# Designing an antibody against a bacterial universal stress protein

The target, a bacterial universal stress protein: MFQRILVALDNSETSQHIFEEALSIAKLSHARLMLLHVLSDLEIGYSNVKNLDEHLDRWEEYSKKGLELLQTRQNIATYTGINTGFTQIPGSAPSTICKFAKSWKADLIIVGHQKMSPLKELARGSVSNYVMHYAPCSVLTIQTT

The starting antibody Fv, numbered sequentially along each chain: VH: QVQLQESGPGLVKPSETLSLTCTVSGFSNSIYNLHWVRQAPGKGLEWLGVIFHNQVAFYNTPFTSRLTISVDTSKNQFSLKLSSVTAADTAVYYCARGTMKQNIHWGQGTLVTVSS VL: EIVLTQSPDFQSVTPKEKVTITCRASQSVITFLHWYQQKPDQSPKLLIKHVRRLESGIPSRFSGSGSGTDFTLTINSLEAEDAATYYCQQNLEFPSTFGQGTKLEIK

Here is the predicted structure of the unmutated complex.
């Protein structure tokens, strides 16, 4: 039975679905839930650096919104009786998820899986694919259309 | 105004465990993380690790087997333990408080000498 | 891990001269490159964050420039008190890393 569930989330609408599924699983298992947002440059739309101040403002705004979402989700989970924490960490999403899971001693990682063409997957890499290969524990992927 | 102060023994014998505490005062309500950095005499700065408010820590690769960073949030105290020390671990040890992407407050540092 | 290489390692300088120190990253750090000053027996002091944003209380003779992998710290009119060791740091990814340092001494 899972006791420590790590769920990787971002600011997207699909992460709301992933959160709801993770919460349901945590209820069934009576598990602790950890909400992880890896803040990466890819999420904020890496752009040229013509306007450094504007780039940093977008980064800060995206980070702030991510923290607000994490707090809201923690409040929901706690209200339903689930011991829940959250963390926002800068870095590369696939490797940071695995490192965090090891440090926090997760026994389940929940990530989204976006269906991609084989060519696009080869060029960009897949978060769920990397996590499945290198995770220190069990992995559950939630298909996102 | 945030202030950080490192404390601990200045002398540690080889093969023993080096233990340090960083006390943070002037605390704001913002979410932060705490870093440990060291500097051997005459050498550059070496990042050791970071701990987040929720007890999750990341360590620099050479130290993953020897280094433990912890926090007691009720006391605003952060701890470093480095096991199996040798003379190569002689250094000034700093704690530094940061936000997401930057370290913005440094302690004064404390010299730890590893000697028989 | 991201390696930062500074140049020069050491420079002997005269007051009022313009001084430049470079930092090259092994891969892009975007804008997550910061500069520190360290005087003997003192902790590092943040000078510039995010390439060019001067920290509060730092004299305007200090400036930073660059992007991606190549960065420069400039002291436009050196003061005697600027004799110190200077470090660049990246904190885009863990482990955070520092350049090896550049020591400035007064002639």
């Amino acid at each position: 039975m899972f006791q420590r569930i790590l769920v990787a989330l971002d600011n997207s609408e699909t992460s709301q679905h992933i959160f709801e599924e993770a919460l349901s699983i945590a209820k069934l298992s009576h598990a602790r839930l950890m909400l992880l947002h890896v803040l990466s440059d890819l999420e904020i739309g890496y752009s040229n650096v013509k306007n450094l101040d504007e780039h940093l403002d977008r980064w800060e705004e995206y980070s702030k919104k991510g923290l607000e979402l994490l707090q809201t989700r923690q409040n929901i989970a706690t209200y339903t009786g689930i011991n829940t924490g959250f963390t926002q960490i800068p870095g590369s999403a696939p490797s940071t998820i695995c490192k965090f899971a090891k440090s926090w001693k997760a026994d389940l990682i929940i990530v989204g899986h976006q269906k991609m063409s084989p060519l696009k997957e080869l060029a960009r890499g897949s978060v769920s694919n990397y996590v499945m290969h290198y995770a220190p524990c069990s992995v559950l992927t939630i298909q996102t259309t | 105004q945030v202030q950080l102060q490192e404390s601990g023994p200045g002398l540690v014998k080889p093969s023993e465990t080096l233990s340090l505490t960083c006390t943070v005062s002037g605390f704001s309500n913002s979410i932060y993380n705490l870093h440990w950095v060291r500097q051997a005499p005459g050498k550059g700065l070496e990042w050791l690790g970071v701990i987040f408010h929720n007890q999750v820590a990341f360590y620099n690769t050479p130290f993953t087997s020897r280094l433990t960073i912890s926090v007691d949030t009720s006391k605003n105290q952060f701890s470093l333990k480095l096991s199996s020390v040798t003379a190569a671990d002689t250094a000034v040890y700093y704690c530094a408080r940061g936000t997401m992407k930057q370290n913005i407050h440094w302690g004064q540092g404390t010299l730890v000498t590893v000697s028989s | 891990e991201i390696v930062l290489t500074q140049s020069p390692d050491f420079q002997s300088v005269t007051p009022k001269e313009k001084v430049t120190i470079t930092c090259r990253a092994s891969q892009s750090v975007i804008t997550f490159l910061h500069w520190y000053q360290q005087k003997p027996d003192q902790s590092p002091k943040l000078l510039i964050k995010h390439v060019r944003r001067l920290e509060s209380g730092i004299p305007s003779r200090f400036s930073g420039s660059g992007s991606g992998t190549d960065f420069t710290l400039t002291i436009n009119s050196l003061e005697a008190e600027d004799a110190a060791t200077y470090y660049c740091q990246q904190n885009l990814e863990f482990p955070s890393t520092f350049g090896q340092g550049t020591k400035l001494e007064i002639k």

Every structure and every shift in binding described here is predicted rather than measured.

## CDR-H2 and the VL loops

Q: How does a design with VH V56R and M100S plus VL L92H and F94Y stack up against the starting antibody?

A: Far behind it in predicted binding. Originally, VH Val56 rests against target Phe100 and Trp104, VH Met100 against target Gln88, and VL Phe94 against target Ile89. Arginine may put an unwelcome charge beside those aromatic rings, but no reliable complex emerges to check this. The start remains the template, meaning the best design so far.

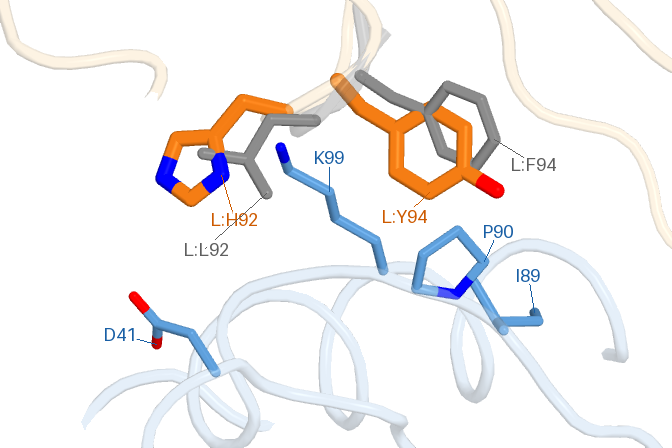
VL F94Y and L92H overlaid on the earlier pose, with old side chains gray, new ones orange, and target Asp41, Ile89, Pro90 and Lys99 blue. Throughout, dashed lines are the polar contacts of just the one model drawn; the text counts only contacts that most of the models share.

Q: Would VH A57L with VL T31S be preferred over the template?

A: No, the template is predicted to bind better. VH Leu57 keeps the backbone hydrogen bond to target Ser103, but VL Ser31 only grazes target Leu52, where threonine packs. The missing methyl group may explain the loss.

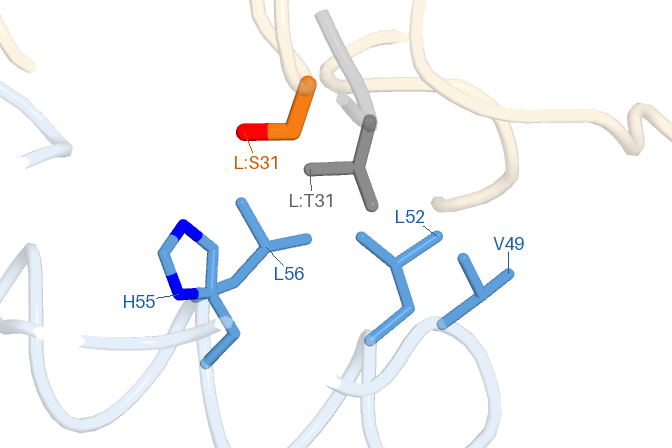
VL T31S beside target Leu52, His55 and Leu56.

Q: What happens to binding with VH F52W and VL H50Q?

A: It is predicted to improve, and this becomes the template. Both positions keep their partners: target Thr87 and Ile89 for VH Trp52, and target Leu56 for VL Gln50. Elsewhere, VL Thr31 gains target Leu56 and VL Phe32 gains target Pro90. The interface may settle more snugly, though neither change can be credited alone.

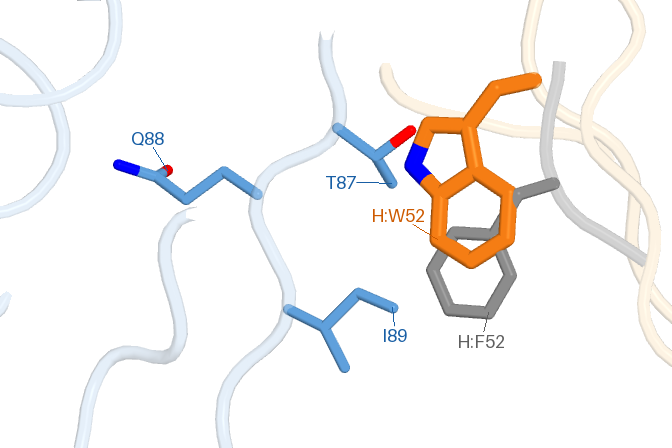
VH F52W beside target Thr87, Gln88 and Ile89.

Q: How does VL F32Y with VL Q50S compare with the template?

A: It falls far behind in modelled binding, with no dependable pose. In the template, VL Phe32 lies against target Trp59 and Pro90, where an added hydroxyl may fit poorly. Serine may also be too short to reach target Leu56.

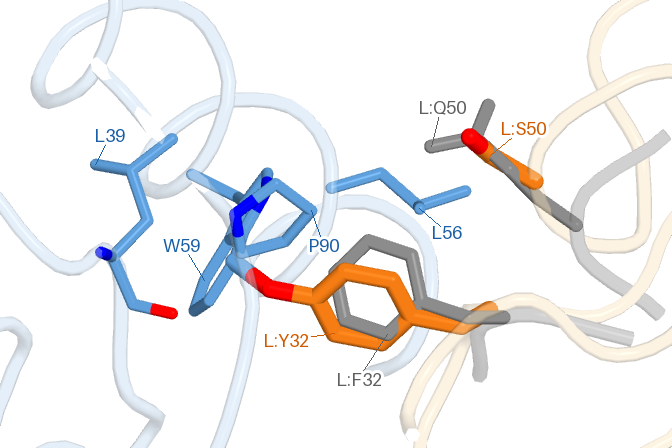
VL F32Y and Q50S near target Leu56, Trp59 and Pro90.

Q: Would VH V56W with VL F32W be the better choice for engaging the target?

A: No, the prediction strongly favors the template. There, VH Val56 nestles against target Met34 and Phe100, and VL Phe32 against target Trp59 and Pro90. Tryptophan could crowd either site, although the new arrangement is uncertain.

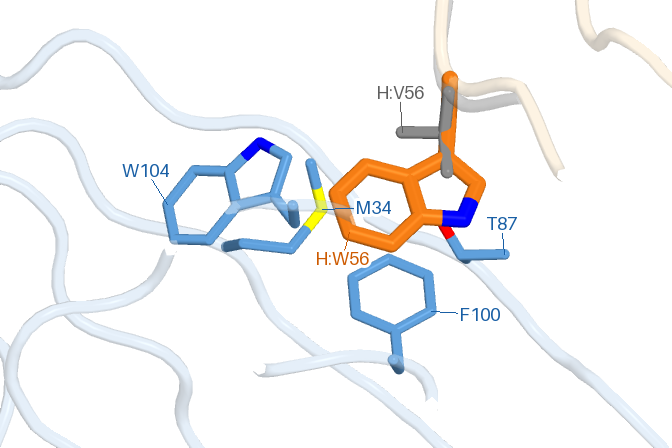
VH V56W overlaid on the earlier pose, near target Met34, Phe100 and Trp104.

Q: What if we go with VH V56M and F58Y plus VL T31K and L92R?

A: Predicted binding gets much weaker, and the antibody cannot be placed reliably. The changes alter both VH contacts with target Phe100 and put a charge where VL Thr31 meets target Leu52 and Leu56. Any of these could disturb nonpolar packing.

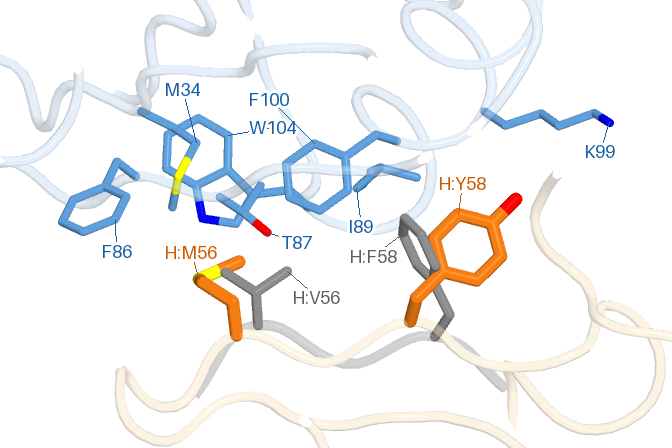
VH V56M and F58Y near target Met34, Ile89 and Phe100.

Q: How does VH V56N alone stack up?

A: Far behind the template, by prediction, with no trustworthy pose. Asparagine is close to valine in size but polar, which suggests that target Met34 and Phe100 need a hydrophobic partner.

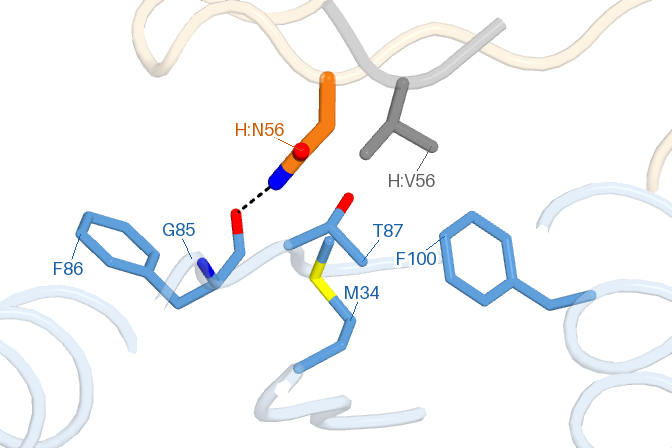
VH V56N near target Met34, Thr87 and Phe100.

## CDR-L2 and the aromatic contacts

Q: Would VL R52Y be preferred over the template?

A: No, it is expected to bind far less well, and its placement is unresolved. VL Arg52 leans on target Leu52 and forms a salt bridge with target Asp53. Tyrosine cannot supply that charge, and its rigid ring may fit badly.

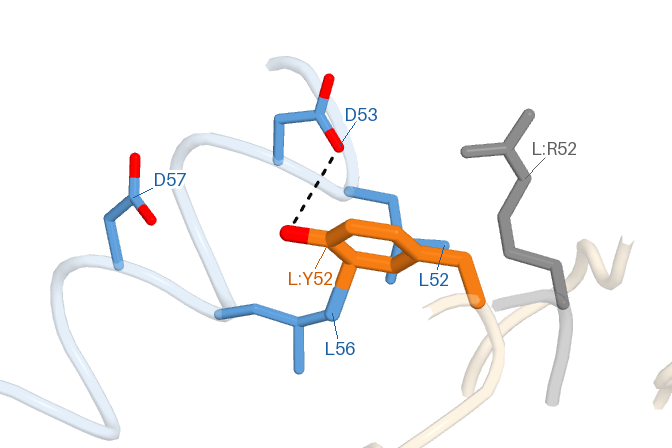
VL R52Y near target Leu52, Asp53 and Asp57.

Q: What happens with VH A57K and VL R52D?

A: Computed binding weakens sharply, leaving no credible complex. VH Ala57 only brushes target Ser103 in the template. The likelier cause is VL Asp52, which would turn attraction to target Asp53 into repulsion.

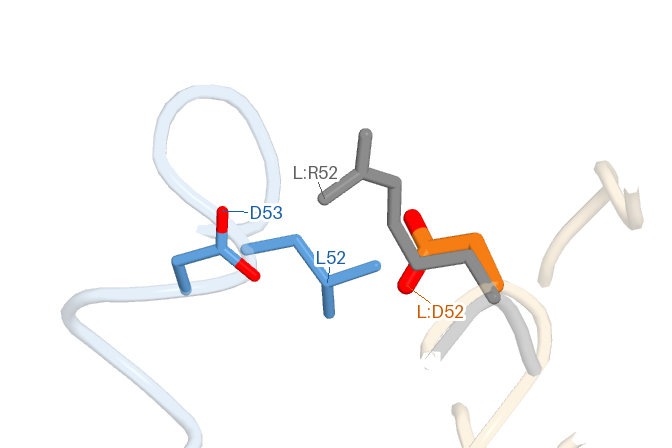
VL R52D overlaid on the earlier pose, near target Leu52 and Asp53.

Q: Where does VH F58L with VL R52S, L92F and E93D stand?

A: Behind the template in predicted binding. VH Leu58 loses phenylalanine's close fit with target Ile89, Phe100 and Ser103, and VL Ser52 loses the bridge to target Asp53. VL Asp93 stays peripheral. VL Phe92 gains packing and a backbone hydrogen bond with target Gly91, apparently too little to compensate.

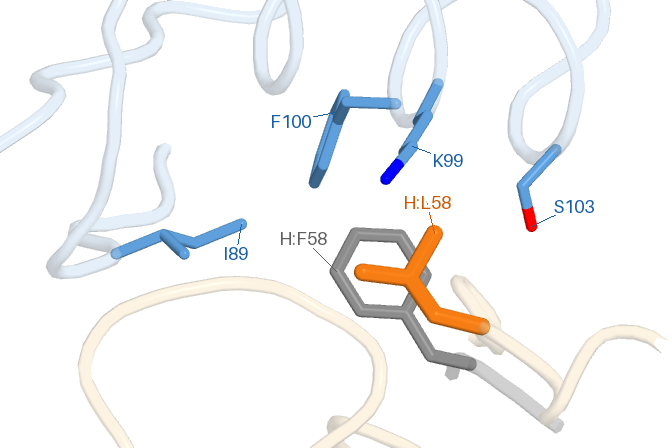
VH F58L beside target Ile89, Lys99, Phe100 and Ser103.

Q: Would VH V56F with VL F32Y be favored?

A: No, the template is modelled to bind far better, and this design finds no convincing pose. Phenylalanine keeps the VH site hydrophobic but may be too bulky beside target Met34 and Phe100. Tyrosine near target Trp59 could equally be responsible.

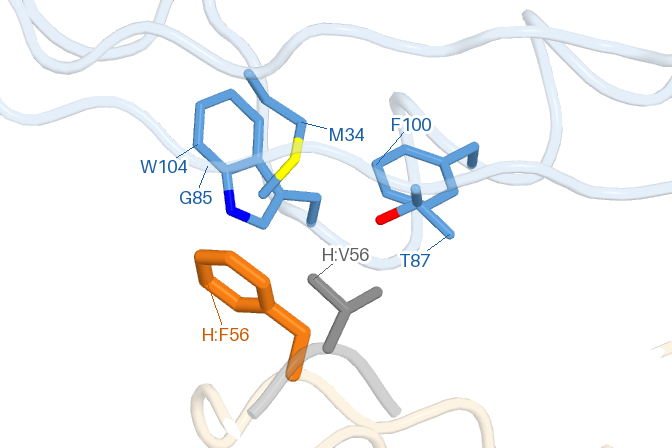
VH V56F overlaid on the earlier pose, near target Met34, Phe100 and Trp104.

Q: What do VH A57S and VL F32M, R53N and F94V together do to binding?

A: It drops steeply in the prediction, and the new contacts are unknown. The template's VL Arg53 bridges to target Asp53 and Asp57, which neutral asparagine cannot do. The rings facing target Trp59, Pro90 and Ile89 also disappear, so several losses may add up.

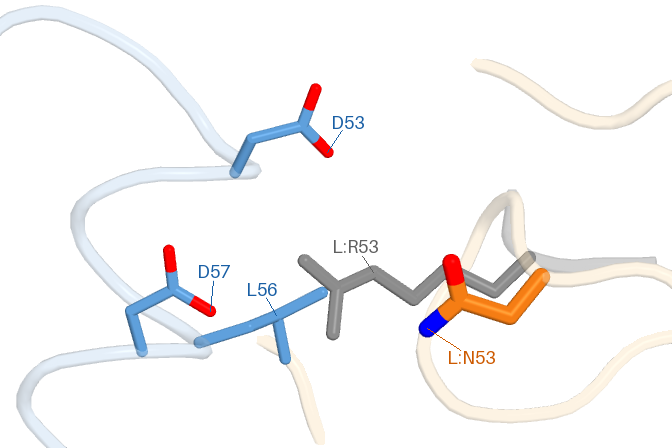
VL R53N near target Asp53, Leu56 and Asp57.

## The target's strands and neighboring contacts

Q: How does VH N54S and K101R with VL T31I and L92K stack up?

A: Ahead in predicted binding, making it the new template. VH Ser54 trades a hydrogen bond to the target's Phe86 backbone for one to its Thr87, and also meets its Met34. VH Arg101 keeps the salt bridge to target Glu60. VL Ile31 packs against target Ile44 and Leu56 instead of Leu52 and Leu56, a plausible home for a greasier side chain. VL Lys92 makes only glancing contact. The gain cannot be assigned to any one change.

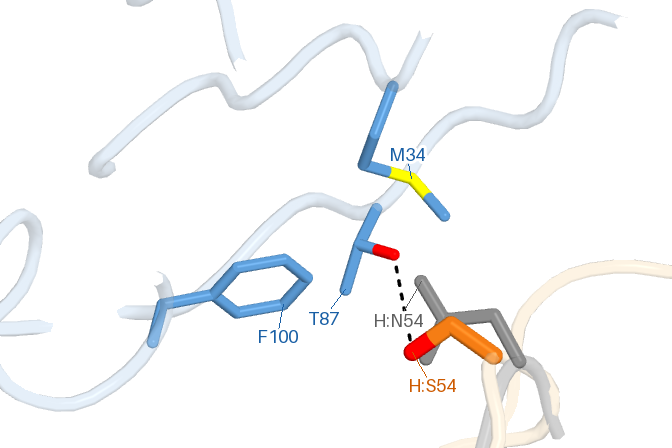
VH N54S, with the old binder overlaid on the new pose, near target Met34, Thr87 and Phe100.

Q: Would VH I31V with VL K92N be preferred?

A: No, the template is expected to bind better. VH Val31 still meets target Leu67 and Phe86, while VL Asn92 gives up a positive charge near target Asp41. VL Arg53 also loses its bridge to target Asp53. Weaker electrostatic attraction may outweigh new contacts made by VH Arg101, but the cause is unclear.

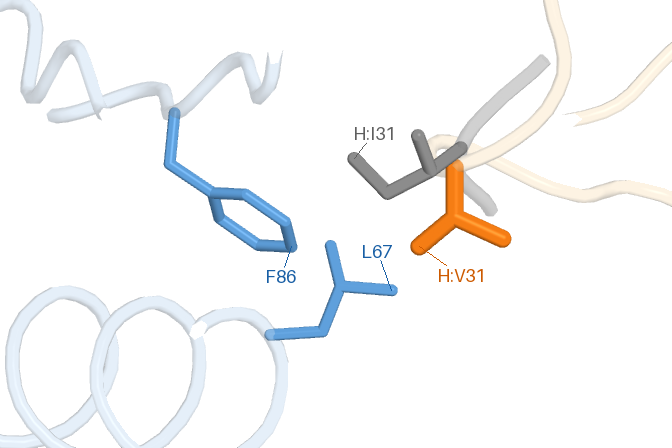
VH I31V beside target Leu67 and Phe86.

Q: What happens if we take VH F58Y and VL R53W?

A: Predicted binding gets far weaker, with no reliable structure. Tyrosine adds a hydroxyl where VH Phe58 meets target Ile89, Lys99 and Phe100. Tryptophan removes the charge paired with target Asp53 and Asp57. Either could be costly.

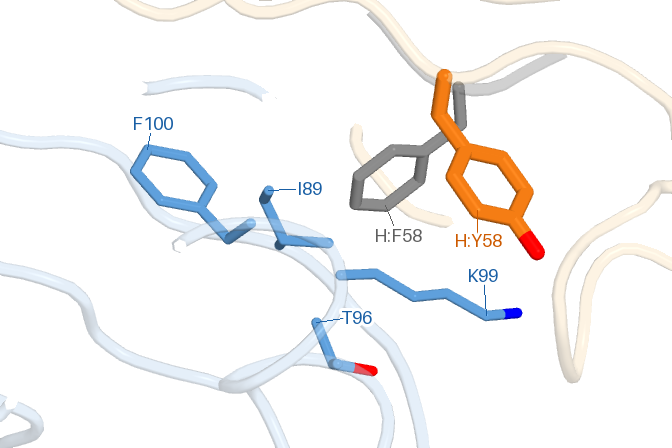
VH F58Y overlaid on the earlier pose, near target Ile89, Lys99 and Phe100.

Q: How does a design with VH I31M, S54M, V56L and R101Y compare?

A: It trails far behind in computed binding, and its pose is uncertain. It removes the VH Ser54 hydroxyl beside target Thr87 and the VH Arg101 charge paired with target Glu60. Leucine may also fit less well than valine against target Phe100.

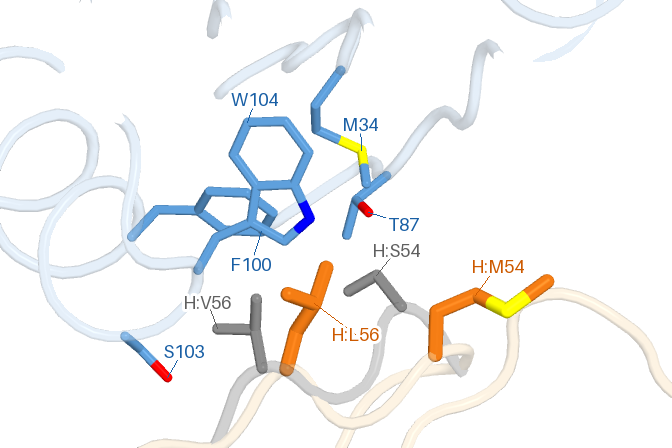
VH V56L and S54M overlaid on the earlier pose, near target Met34, Thr87 and Phe100.

Q: Would VH W52F alone be preferred over the template?

A: Yes, it is predicted to bind better, and the change is kept. Either ring lies against target Thr87 and Ile89. With phenylalanine, VH Met100 gains target Ile89 and Pro90 and VH Phe58 regains target Ser103, although VH Ile31 loses target Leu67. The smaller ring may let its neighbors approach more closely. This hints that VL H50Q drove the earlier paired gain, though the surrounding sequence now differs.

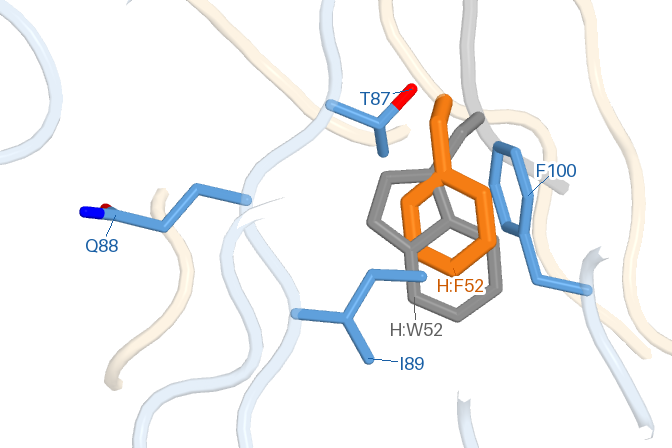
VH W52F beside target Thr87, Gln88, Ile89 and Phe100.

## The whole interface

The best design overall is this last one: VH: QVQLQESGPGLVKPSETLSLTCTVSGFSNSIYNLHWVRQAPGKGLEWLGVIFHSQVAFYNTPFTSRLTISVDTSKNQFSLKLSSVTAADTAVYYCARGTMRQNIHWGQGTLVTVSS VL: EIVLTQSPDFQSVTPKEKVTITCRASQSVIIFLHWYQQKPDQSPKLLIKQVRRLESGIPSRFSGSGSGTDFTLTINSLEAEDAATYYCQQNKEFPSTFGQGTKLEIK

It carries VH N54S and K101R with VL T31I, H50Q and L92K. Its predicted binding is far better than the start's, and its interface is modelled with confidence.

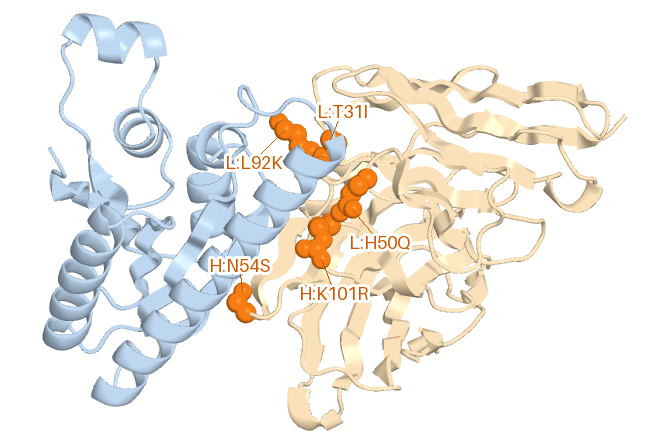
The final complex, with the target pale blue, the binder pale orange, and side chains that differ from the start as orange spheres.

The predictions favor closely fitted nonpolar side chains around target Ile89, Pro90 and Phe100: VH Phe52, Val56, Phe58 and Met100, together with VL Phe94. Beside them, small, polar VH Ser54 hydrogen-bonds to target Thr87.

Along the target helix bearing Leu52, Leu56 and Trp59, they favor packing by VL Ile31, Phe32 and Gln50, with VH Arg101 also resting on target Trp59 in the final model. Acidic sites appear to want positive partners: VL Arg52, Arg53 and Lys92 pair with target Asp53, Asp57 and Asp41, respectively.

Single changes argue most clearly against asparagine at VH 56 and tyrosine at VL 52, and less strongly against tryptophan at VH 52. The predictions also discourage enlarging VH Val56, replacing VH Phe58 or VL Phe32, and removing the charge of VL Arg53, though that evidence comes only from combined changes.